# Reading the interface between a nanobody and a HicB family protein

The starting design is a nanobody (VHH) of 112 residues that sits against a HicB family protein, using its framework as well as its binding loops. The target sequence may be just one domain of that protein.

Target: MRKYKNTLQKGSVRYVVFKENDVWYAAGLEFNIVESGDTPQEAILLLFESLSGYVESAKKIKSRPNILNQTTNDEYETMWQNSQKDKEQTKNIFSSGILNMNQILQGLPVPA

Starting nanobody: EVQLVESGGGLVQAGGSLRLSCVASGITVGNAVLAWYRQPPGNERDWVATIMGNIEIYADSVKGRFTVSRDNAKNTLYLQMNSLEPEDTATYYCWDYKYNIWGQGTLVTVSS

This is the structural model for those sequences.
């Protein structure tokens, strides 16, 4: 029986923040979501908002788990793997990490 | 009413350290998206660091020297500044994402 890493109750999304052609990008790997901004802060805030909206939409329509466990884009997968190396990584990655499903489900505070 | 009040600024020698505080009321620091900005004399306001859940992201100019943190019991955001340089001289502001509210600022002067 297939086990999914991510469900509507548990899991995580890996992210990378990087700069390309003077634009900041943030990518969430398991959902294949990419956002951009003028600063790394703007890019990651927009990514988090999009990740949250994606999960909320999946919850509303009771989607199957596969949409939360997509095949990752090779470029972003390579960036993630390089960000995990000590000293030979490519220098174009600003930040990387893991957002757990609890954080994604909570979402950003809605602007007043 | 949401309020942010910064403190801890002052005069410090290059190579020294300071810790800035931002006491919040009307919001809960533990679940807010909060940032530090700084405005050098005669210049525009520059982003310094952001804390969002368990994520901390820093401007390149302060990475490795500055640390953002919070104390949920005191409803306070901190900026620990180490290895200070004269270029760090600025008025430092805390900022709340949800309400787009700024504190009044605290002046940091780094002498050589």
């Amino acid at each position: 029986m297939r086990k999914y890493k991510n469900t509507l109750q548990k899991g995580s999304v890996r992210y990378v923040v990087f700069k390309e052609n003077d634009v900041w990008y943030a990518a969430g790997l398991e959902f294949n979501i990419v956002e951009s901004g003028d600063t790394p802060q703007e890019a990651i805030l927009l990514l988090f908002e999009s990740l949250s909206g994606y999960v909320e939409s999946a919850k509303k329509i009771k989607s199957r788990p596969n949409i939360l466990n997509q095949t990752t884009n090779d470029e972003y997968e390579t960036m993630w793997q390089n960000s995990q190396k000590d000293k030979e990584q490519t220098k174009n990655i600003f930040s990387s990490g893991i957002l757990n499903m609890n954080q994604i489900l909570q979402g950003l505070p809605v602007p007043a | 009413e949401v309020q942010l009040v910064e403190s801890g600024g002052g005069l410090v020698q290059a190579g020294g350290s300071l810790r800035l505080s931002c006491v919040a009321s009307g919001i809960t620091v533990g679940n807010a998206v909060l940032a530090w900005y700084r405005q050098p004399p005669g210049n525009e306001r520059d982003w310094v660091a952001t804390i969002m859940g368990n994520i901390e992201i820093y401007a390149d100019s302060v990475k490795g020297r500055f640390t953002v943190s919070r104390d949920n019991a005191k409803n306070t955001l901190y900026l620990q500044m180490n290895s200070l340089e004269p270029e760090d001289t600025a008025t430092y502001y805390c900022w709340d994402y949800k309400y787009n509210i700024w504190g009044q600022g605290t002046l940091v002067t780094v002498s050589s």

Residues are numbered sequentially along each chain, with no antibody numbering scheme. All structures here are computed, and so is every judgment of whether an edit strengthens, weakens or preserves binding; nothing is measured.

The binder's Y37, W47 and T50 form hydrogen bonds to target Q41. In CDR2, M52 rests against target F48 and L108, I55 against target Y15, I44 and L99, and I57 against target F94. In CDR3, Y97 meets target L45 and L108, while K98 and Y99 lie along the target's C-terminal tail. Each candidate is made from the best design so far, the parent sequence, and compared with it.

## CDR2 and CDR3 from target F94 to the tail

Does the pair I57D and Y99N impair binding to the target? Yes, predicted binding is severely impaired. In the parent sequence, I57 leans on target F94 and Y99 covers target A112, but the candidate has no reliable pose. Both edits put a smaller, polar side chain against a nonpolar partner, so either could be responsible.

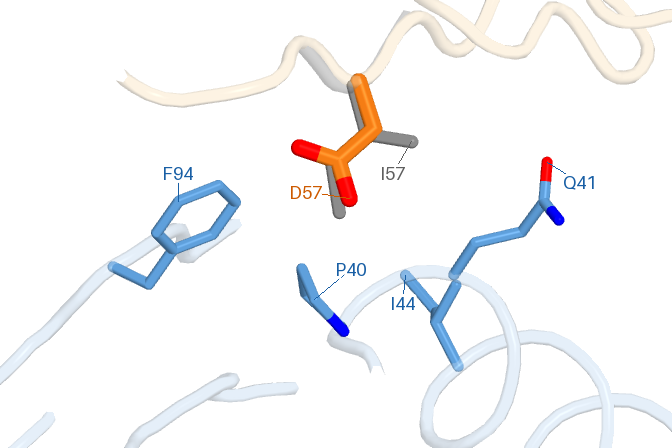
I57D, laid onto the earlier pose, near target P40, Q41, I44 and F94, with the old side chain gray, the new one orange and target residues blue. Here and below, any dashes link polar atoms that lie close in one sampled model; a bond that most other predictions lack is treated as absent in the text.

What consequence do V33M and I57V have for binding? It is predicted to become weaker. V33, in CDR1, only grazes target L45, L108 and P109, while I57 meets target F94. The candidate cannot be placed with confidence. Methionine may crowd the first site, or valine may fall short at the second, but the pair does not separate these possibilities.

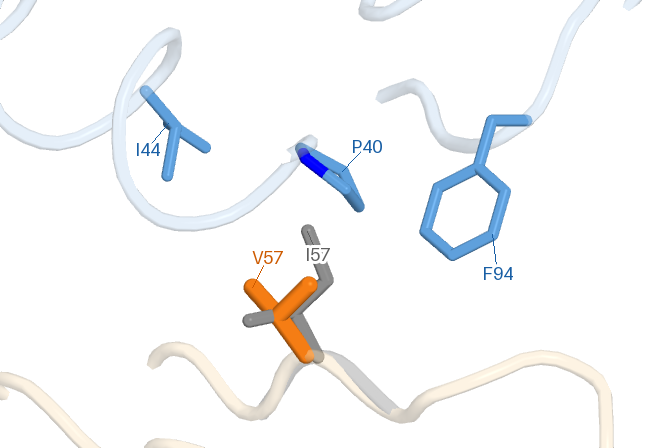
I57V, laid onto the earlier pose, with target P40, I44 and F94.

Could K98Y boost the binder's affinity for the target? Yes, it likely does, according to the prediction. In CDR3, lysine lies against target P109 and shares a backbone-to-backbone hydrogen bond with target A112. Tyrosine instead bonds to the backbone of P109 and rests on target P111, a sensible partner, since aromatic rings stack well with proline.

The pose also shifts. Binder V33 gains target P109, binder W47 trades target P40 for I44 and S95, and binder I55 leaves target Y15 and I44. The benefit may therefore reach beyond the edited site. This candidate becomes the parent sequence.

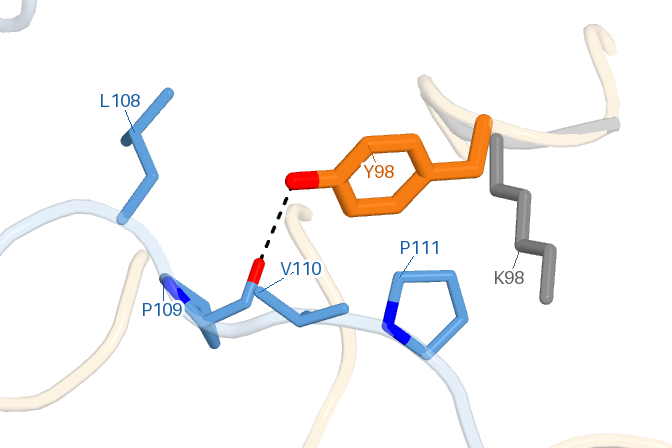
K98Y, with the old binder laid onto the new pose, beside target L108, P109, V110 and P111.

Does the neighboring edit Y97D impair binding? Yes, the predicted loss is large. The tyrosine ring lies against L45 on a target helix, and with aspartate no dependable pose emerges. A short, charged side chain probably cannot cover that leucine, and shielding its charge from water would be costly.

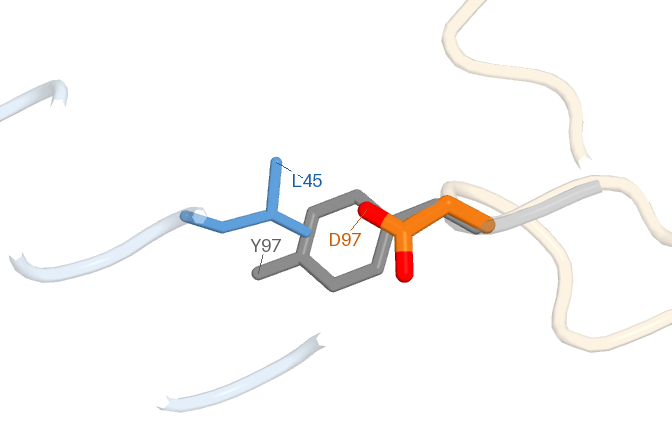
Y97D, laid onto the earlier pose, next to target L45.

## Loop residues over the hydrophobic face and beside the tail

What consequence does I55L have for binding? Essentially none is predicted. In CDR2, isoleucine contacts target F48, L99 and Q103. Leucine keeps the two hydrophobic partners, although the Q103 contact goes, as does a hydrogen bond from the backbone of binder N54 to Q103. Nonpolar bulk seems to matter more here than the exact branching. The parent sequence keeps I55.

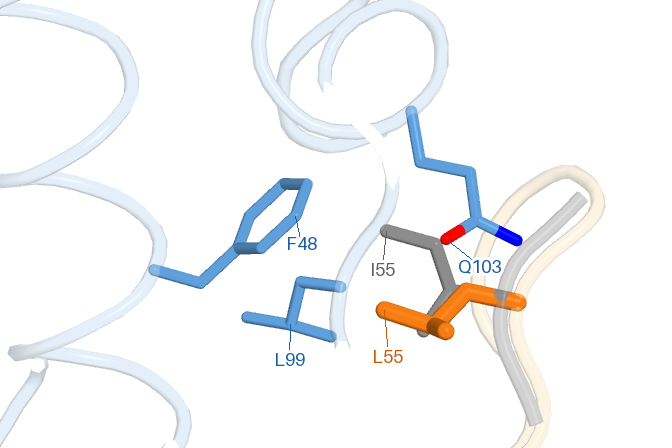
I55L with target F48, L99 and Q103.

Could E56S together with Y98K boost binding? No, the prediction is that they reduce it. Position 56 in CDR2 has no lasting target contact as either glutamate or serine. At 98, tyrosine's bond to the backbone of target P109 and its contact with P111 give way to a lysine that only brushes target P111 and A112. Undoing K98Y is the more obvious suspect, though this candidate does not isolate it.

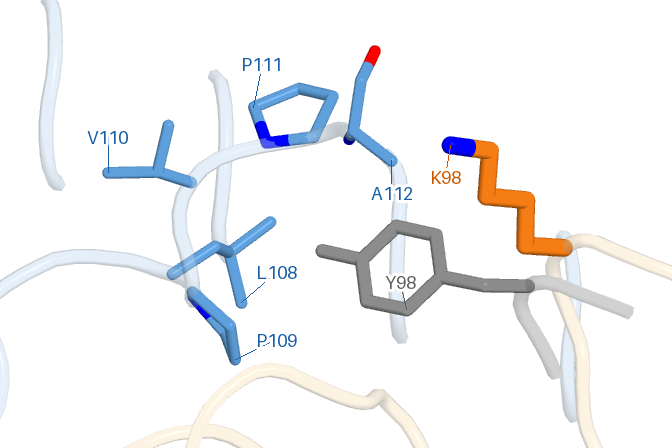
Y98K beside target L108, P109, V110, P111 and A112.

Does N31F impair binding? Yes, computed binding is weaker. In CDR1, asparagine skims the target's tail from P109 to A112, and phenylalanine does no more than skim P109 to P111. Elsewhere, binder W47 loses target I44. The large ring apparently finds no pocket to fill, but these small changes do not fully explain the decline.

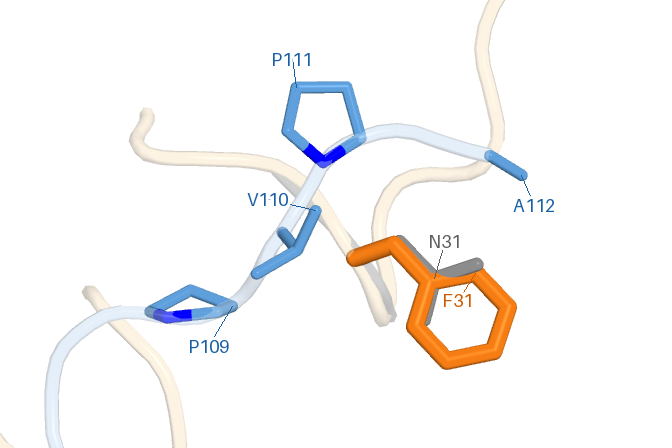
N31F near target P109, V110, P111 and A112.

What consequence do G53E, W95L and Y98P have for binding? It is predicted to become far weaker. In the parent sequence, G53 lies lightly against target Q106 and P109, W95 in CDR3 meets target Q41, and Y98 holds target P109 and P111. The candidate finds no convincing pose. It adds a charge near the tail, removes two aromatic rings and constrains the CDR3 backbone with proline, so no single edit can be blamed.

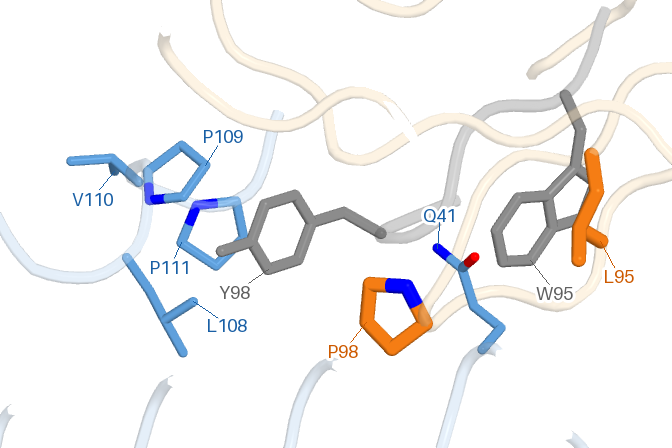
Y98P and W95L with target Q41, L108, P109, V110 and P111.

## The CDR2 strand and its neighbors

Could I57Y boost binding? No, it likely reduces it sharply, as modelled. In the present parent sequence, I57 nestles against target Y15 and I44, whereas the tyrosine version has no trustworthy placement. The space may suit a compact aliphatic side chain and be too tight for a ring with a hydroxyl. Aspartate and valine also appear here in weaker candidates, though each comes with a second edit.

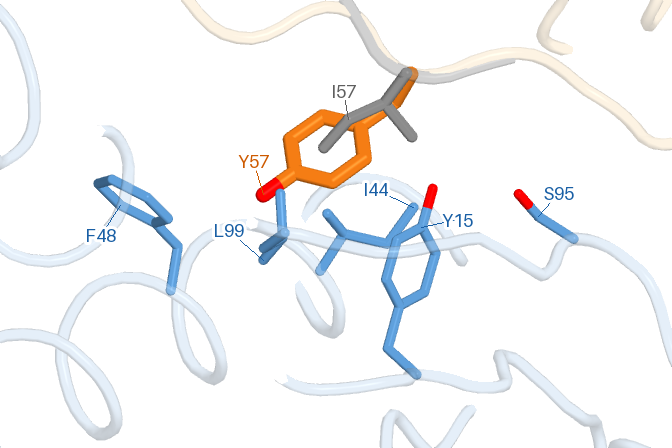
I57Y, laid onto the earlier pose, among target Y15, I44, F48, S95 and L99.

Does the combination of M52F, G53R and Y97T impair binding? Yes, it is expected to impair it greatly. M52 spans target L45, F48, L108 and P109, G53 sits next to it, close to target Q106 and P109, and Y97 also covers L45. The edited binder has no well-defined pose. A rigid ring, a bulky charge and a shortened side chain arrive around the same nonpolar patch, and any of them might disrupt it.

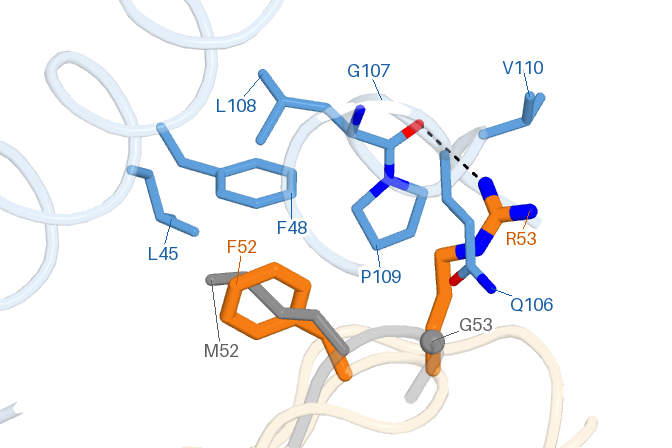
M52F and G53R with target L45, F48, Q106, G107, L108, P109 and V110.

What consequence does Y58N have for binding? The prediction is about unchanged. This CDR2 residue bonds to target S95 through its own backbone, which asparagine does just as tyrosine does. That probably explains the tolerance, even though binder W47 loses target I44 and binder N54 loses a hydrogen bond to target Q106. The edit is not carried forward.

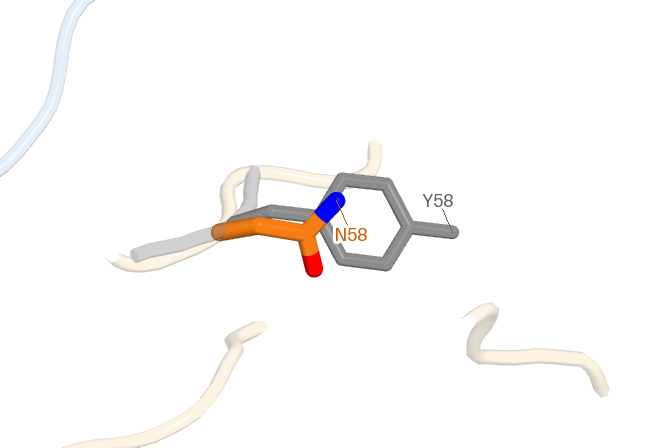
Y58N, with no target residue close enough to be drawn.

Could I55N boost binding? No, predicted binding falls steeply. Isoleucine's contacts with target F48, L99 and Q103 give way to an uncertain pose. Asparagine is roughly the size of the tolerated leucine, which suggests that the trouble is a polar amide facing two hydrophobic side chains.

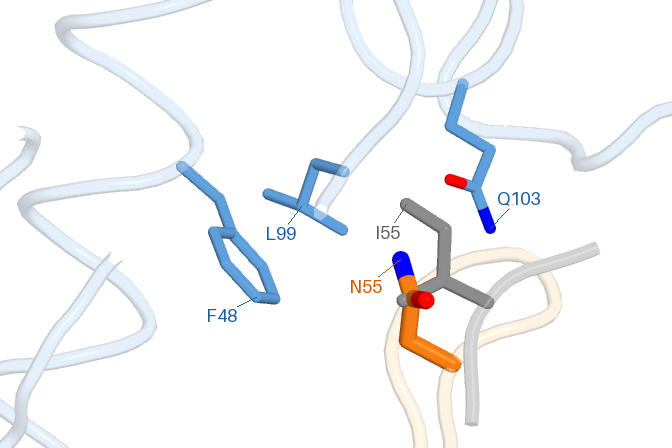
I55N with target F48, L99 and Q103.

Does I55S impair binding? Yes, the computed loss is again large, and the binder cannot be reliably positioned. Serine is both polar and too short to replace isoleucine against target F48 and L99. Taken together, leucine, asparagine and serine point to a need for a substantial nonpolar side chain at 55.

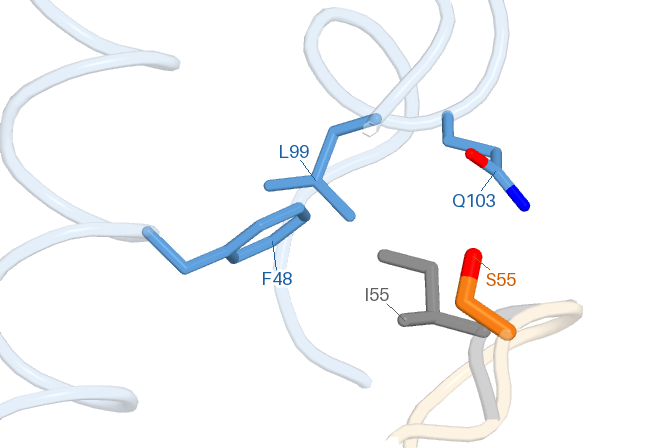
I55S, laid onto the earlier pose, with target F48, L99 and Q103.

What consequence does M52R have for binding? It becomes much weaker in the prediction. Methionine fits among target L45, F48, L108 and P109, while arginine yields no credible pose. Both side chains are long and flexible, but arginine is bulkier and ends in a charge that none of those residues can balance, which probably makes it a poor fit.

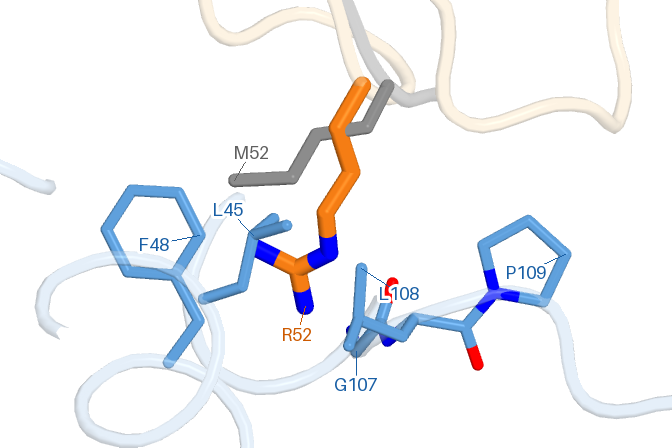
M52R among target L45, F48, G107, L108 and P109.

## Around the target's tail and helices

Could N31D boost binding? No, predicted binding stays about level. Like asparagine, aspartate makes only glancing contact with target P109, V110 and P111, and it no longer reaches A112. This peripheral CDR1 site seems to accept a charge on a side chain of similar size more readily than the bulk of phenylalanine. The parent sequence retains N31.

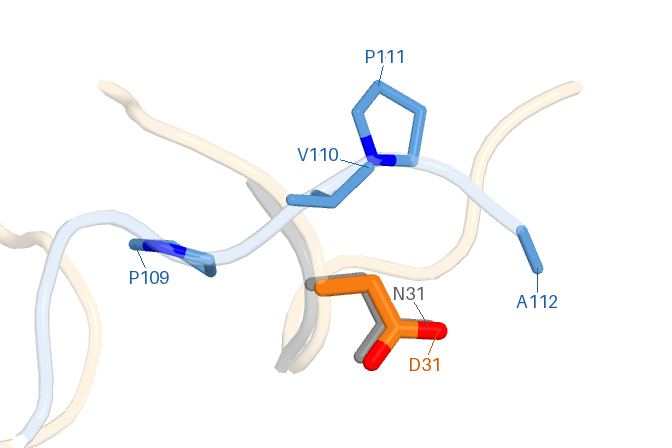
N31D near target P109, V110, P111 and A112.

Does the combination of M52V, G53M and Y98K impair binding? No, it improves predicted binding. Valine at 52 keeps target L45 and F48 but gives up L108 and P109. At 53, where glycine hardly meets the target, methionine reaches target L99, Q103, G107 and L108, and its backbone bonds to Q103. Lysine at 98 recovers its original contact with target P109 and its backbone bond with A112.

The pose shifts as well. Binder W47 returns to target P40 from I44 and S95, binder I57 gains target Q41, and binder K63 bonds to the backbone of target F94, while binder N54 loses its backbone bond to Q103. Plausibly the smaller residue at 52 makes room for the larger one at 53, but the gain belongs to the three edits together. All three enter the parent sequence.

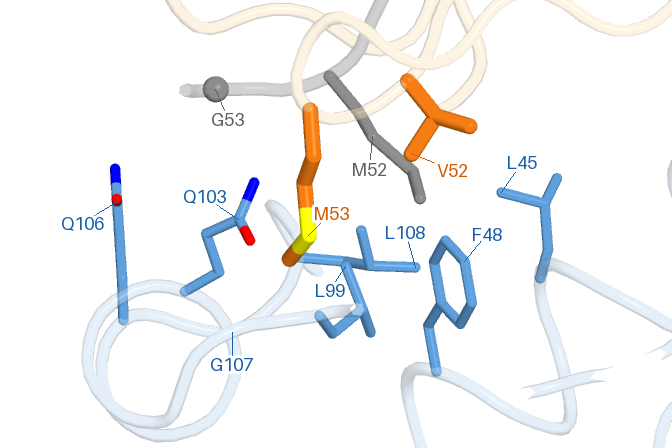
M52V and G53M with target L45, F48, L99, Q103, Q106, G107 and L108.

What consequence do A35Q and N54D have for binding? It is predicted to become stronger. At the end of CDR1, alanine just touches target Q41, and glutamine lightly touches both Q41 and L45. In CDR2, position 54 goes from no stable contact to a faint one with target Q103.

The larger changes lie elsewhere. Binder V33 gains target L108, M53 gains target F48, and K98 gains target V110, while binder Y37, W47 and T50 all lose their hydrogen bonds to target Q41. Better nonpolar packing may outweigh those bonds, though neither edit can take the credit alone. Both are carried forward.

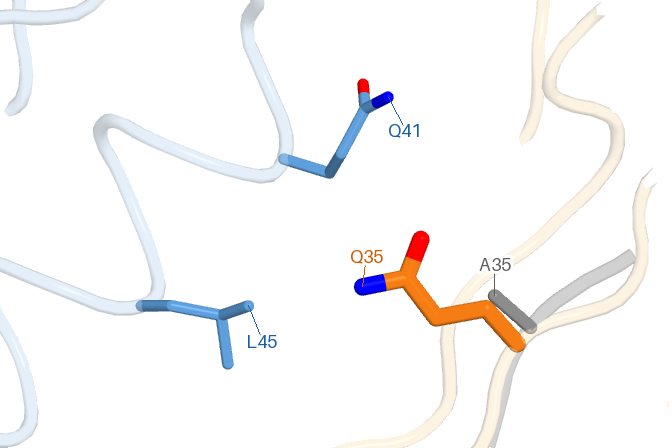
A35Q beside target Q41 and L45.

Could E56S on its own boost binding? Yes, it likely does, by the prediction. Neither glutamate nor serine holds a steady contact with the target, but the adjacent binder I57 regains target F94. The effect is presumably indirect, perhaps through how CDR2 settles, and the contacts say little more. The same edit appears earlier in a weaker candidate, paired with Y98K on a different background. Here it joins the parent sequence.

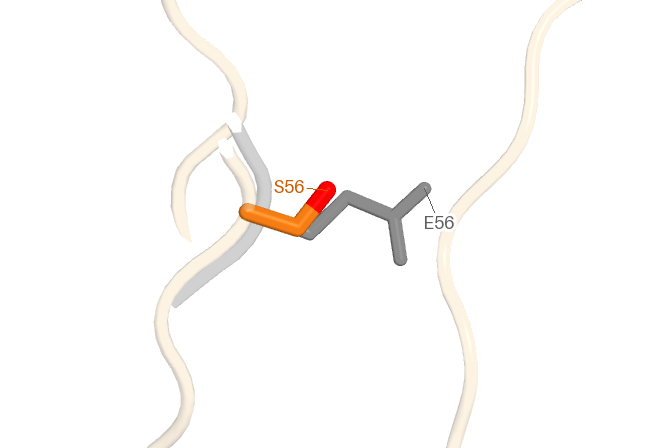
E56S, with no target residue near enough to be drawn.

Does M53R impair binding? Yes, predicted binding suffers heavily. Methionine lies against target F48, L99, Q103, G107 and L108, with a backbone bond to Q103. Arginine still contacts Q103 and makes hydrogen bonds to target Q106 and the backbone of G107, but it abandons F48, L99 and L108. The new polar bonds apparently cannot repay the lost hydrophobic packing, so M53 stays.

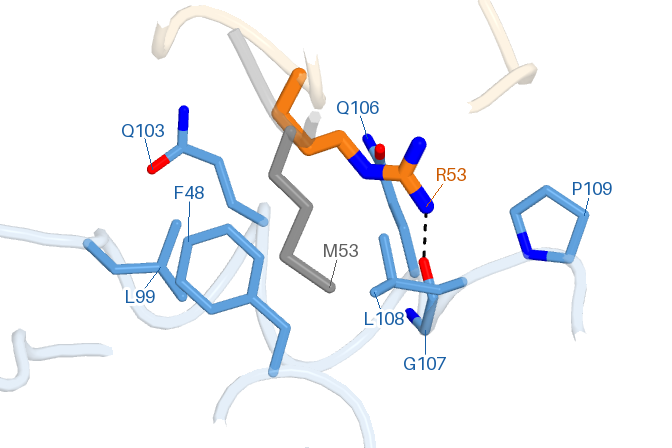
M53R with target F48, L99, Q103, Q106, G107, L108 and P109.

## What this target wants from a binder

The best design overall carries A35Q, M52V, G53M, N54D and E56S, with position 98 back at its original lysine. It is predicted to bind far better than the starting design, and its modelled interface is a confident one.

Final nanobody: EVQLVESGGGLVQAGGSLRLSCVASGITVGNAVLQWYRQPPGNERDWVATIVMDISIYADSVKGRFTVSRDNAKNTLYLQMNSLEPEDTATYYCWDYKYNIWGQGTLVTVSS

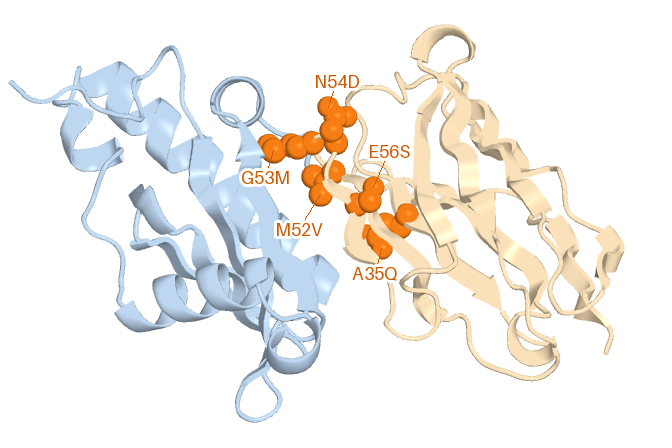
The whole final complex, with the target pale blue, the binder pale orange and the side chains that differ from the start as orange spheres.

The predictions favor nonpolar side chains of the right size over the target's L45, F48, L99 and L108. CDR2 supplies much of this cover: a compact V52 on target L45 and F48, a long, flexible M53 reaching target F48, L99 and L108, and I55 on target Y15, F48 and L99. Leucine serves about as well at 55. Binder I57 extends the surface to target Q41, I44 and F94.

Around that core, binder V33 and the aromatic Y97 link target L45 to the tail. The preference at 98 seems to depend on context, with tyrosine favored in the starting design and lysine, against target P109 and V110, present in the best one. From the framework, W47 covers target P40, Q41 and F94, and K63 bonds to the backbone of F94. At binder position 56, which makes no steady contact, serine is favored over glutamate in the final background.

The predictions argue against arginine at binder positions 52 and 53, small polar residues at 55, aspartate at 97, and aromatic rings at 31 and 57. They suggest keeping the hydrophobic patch well covered, even where that means fewer hydrogen bonds.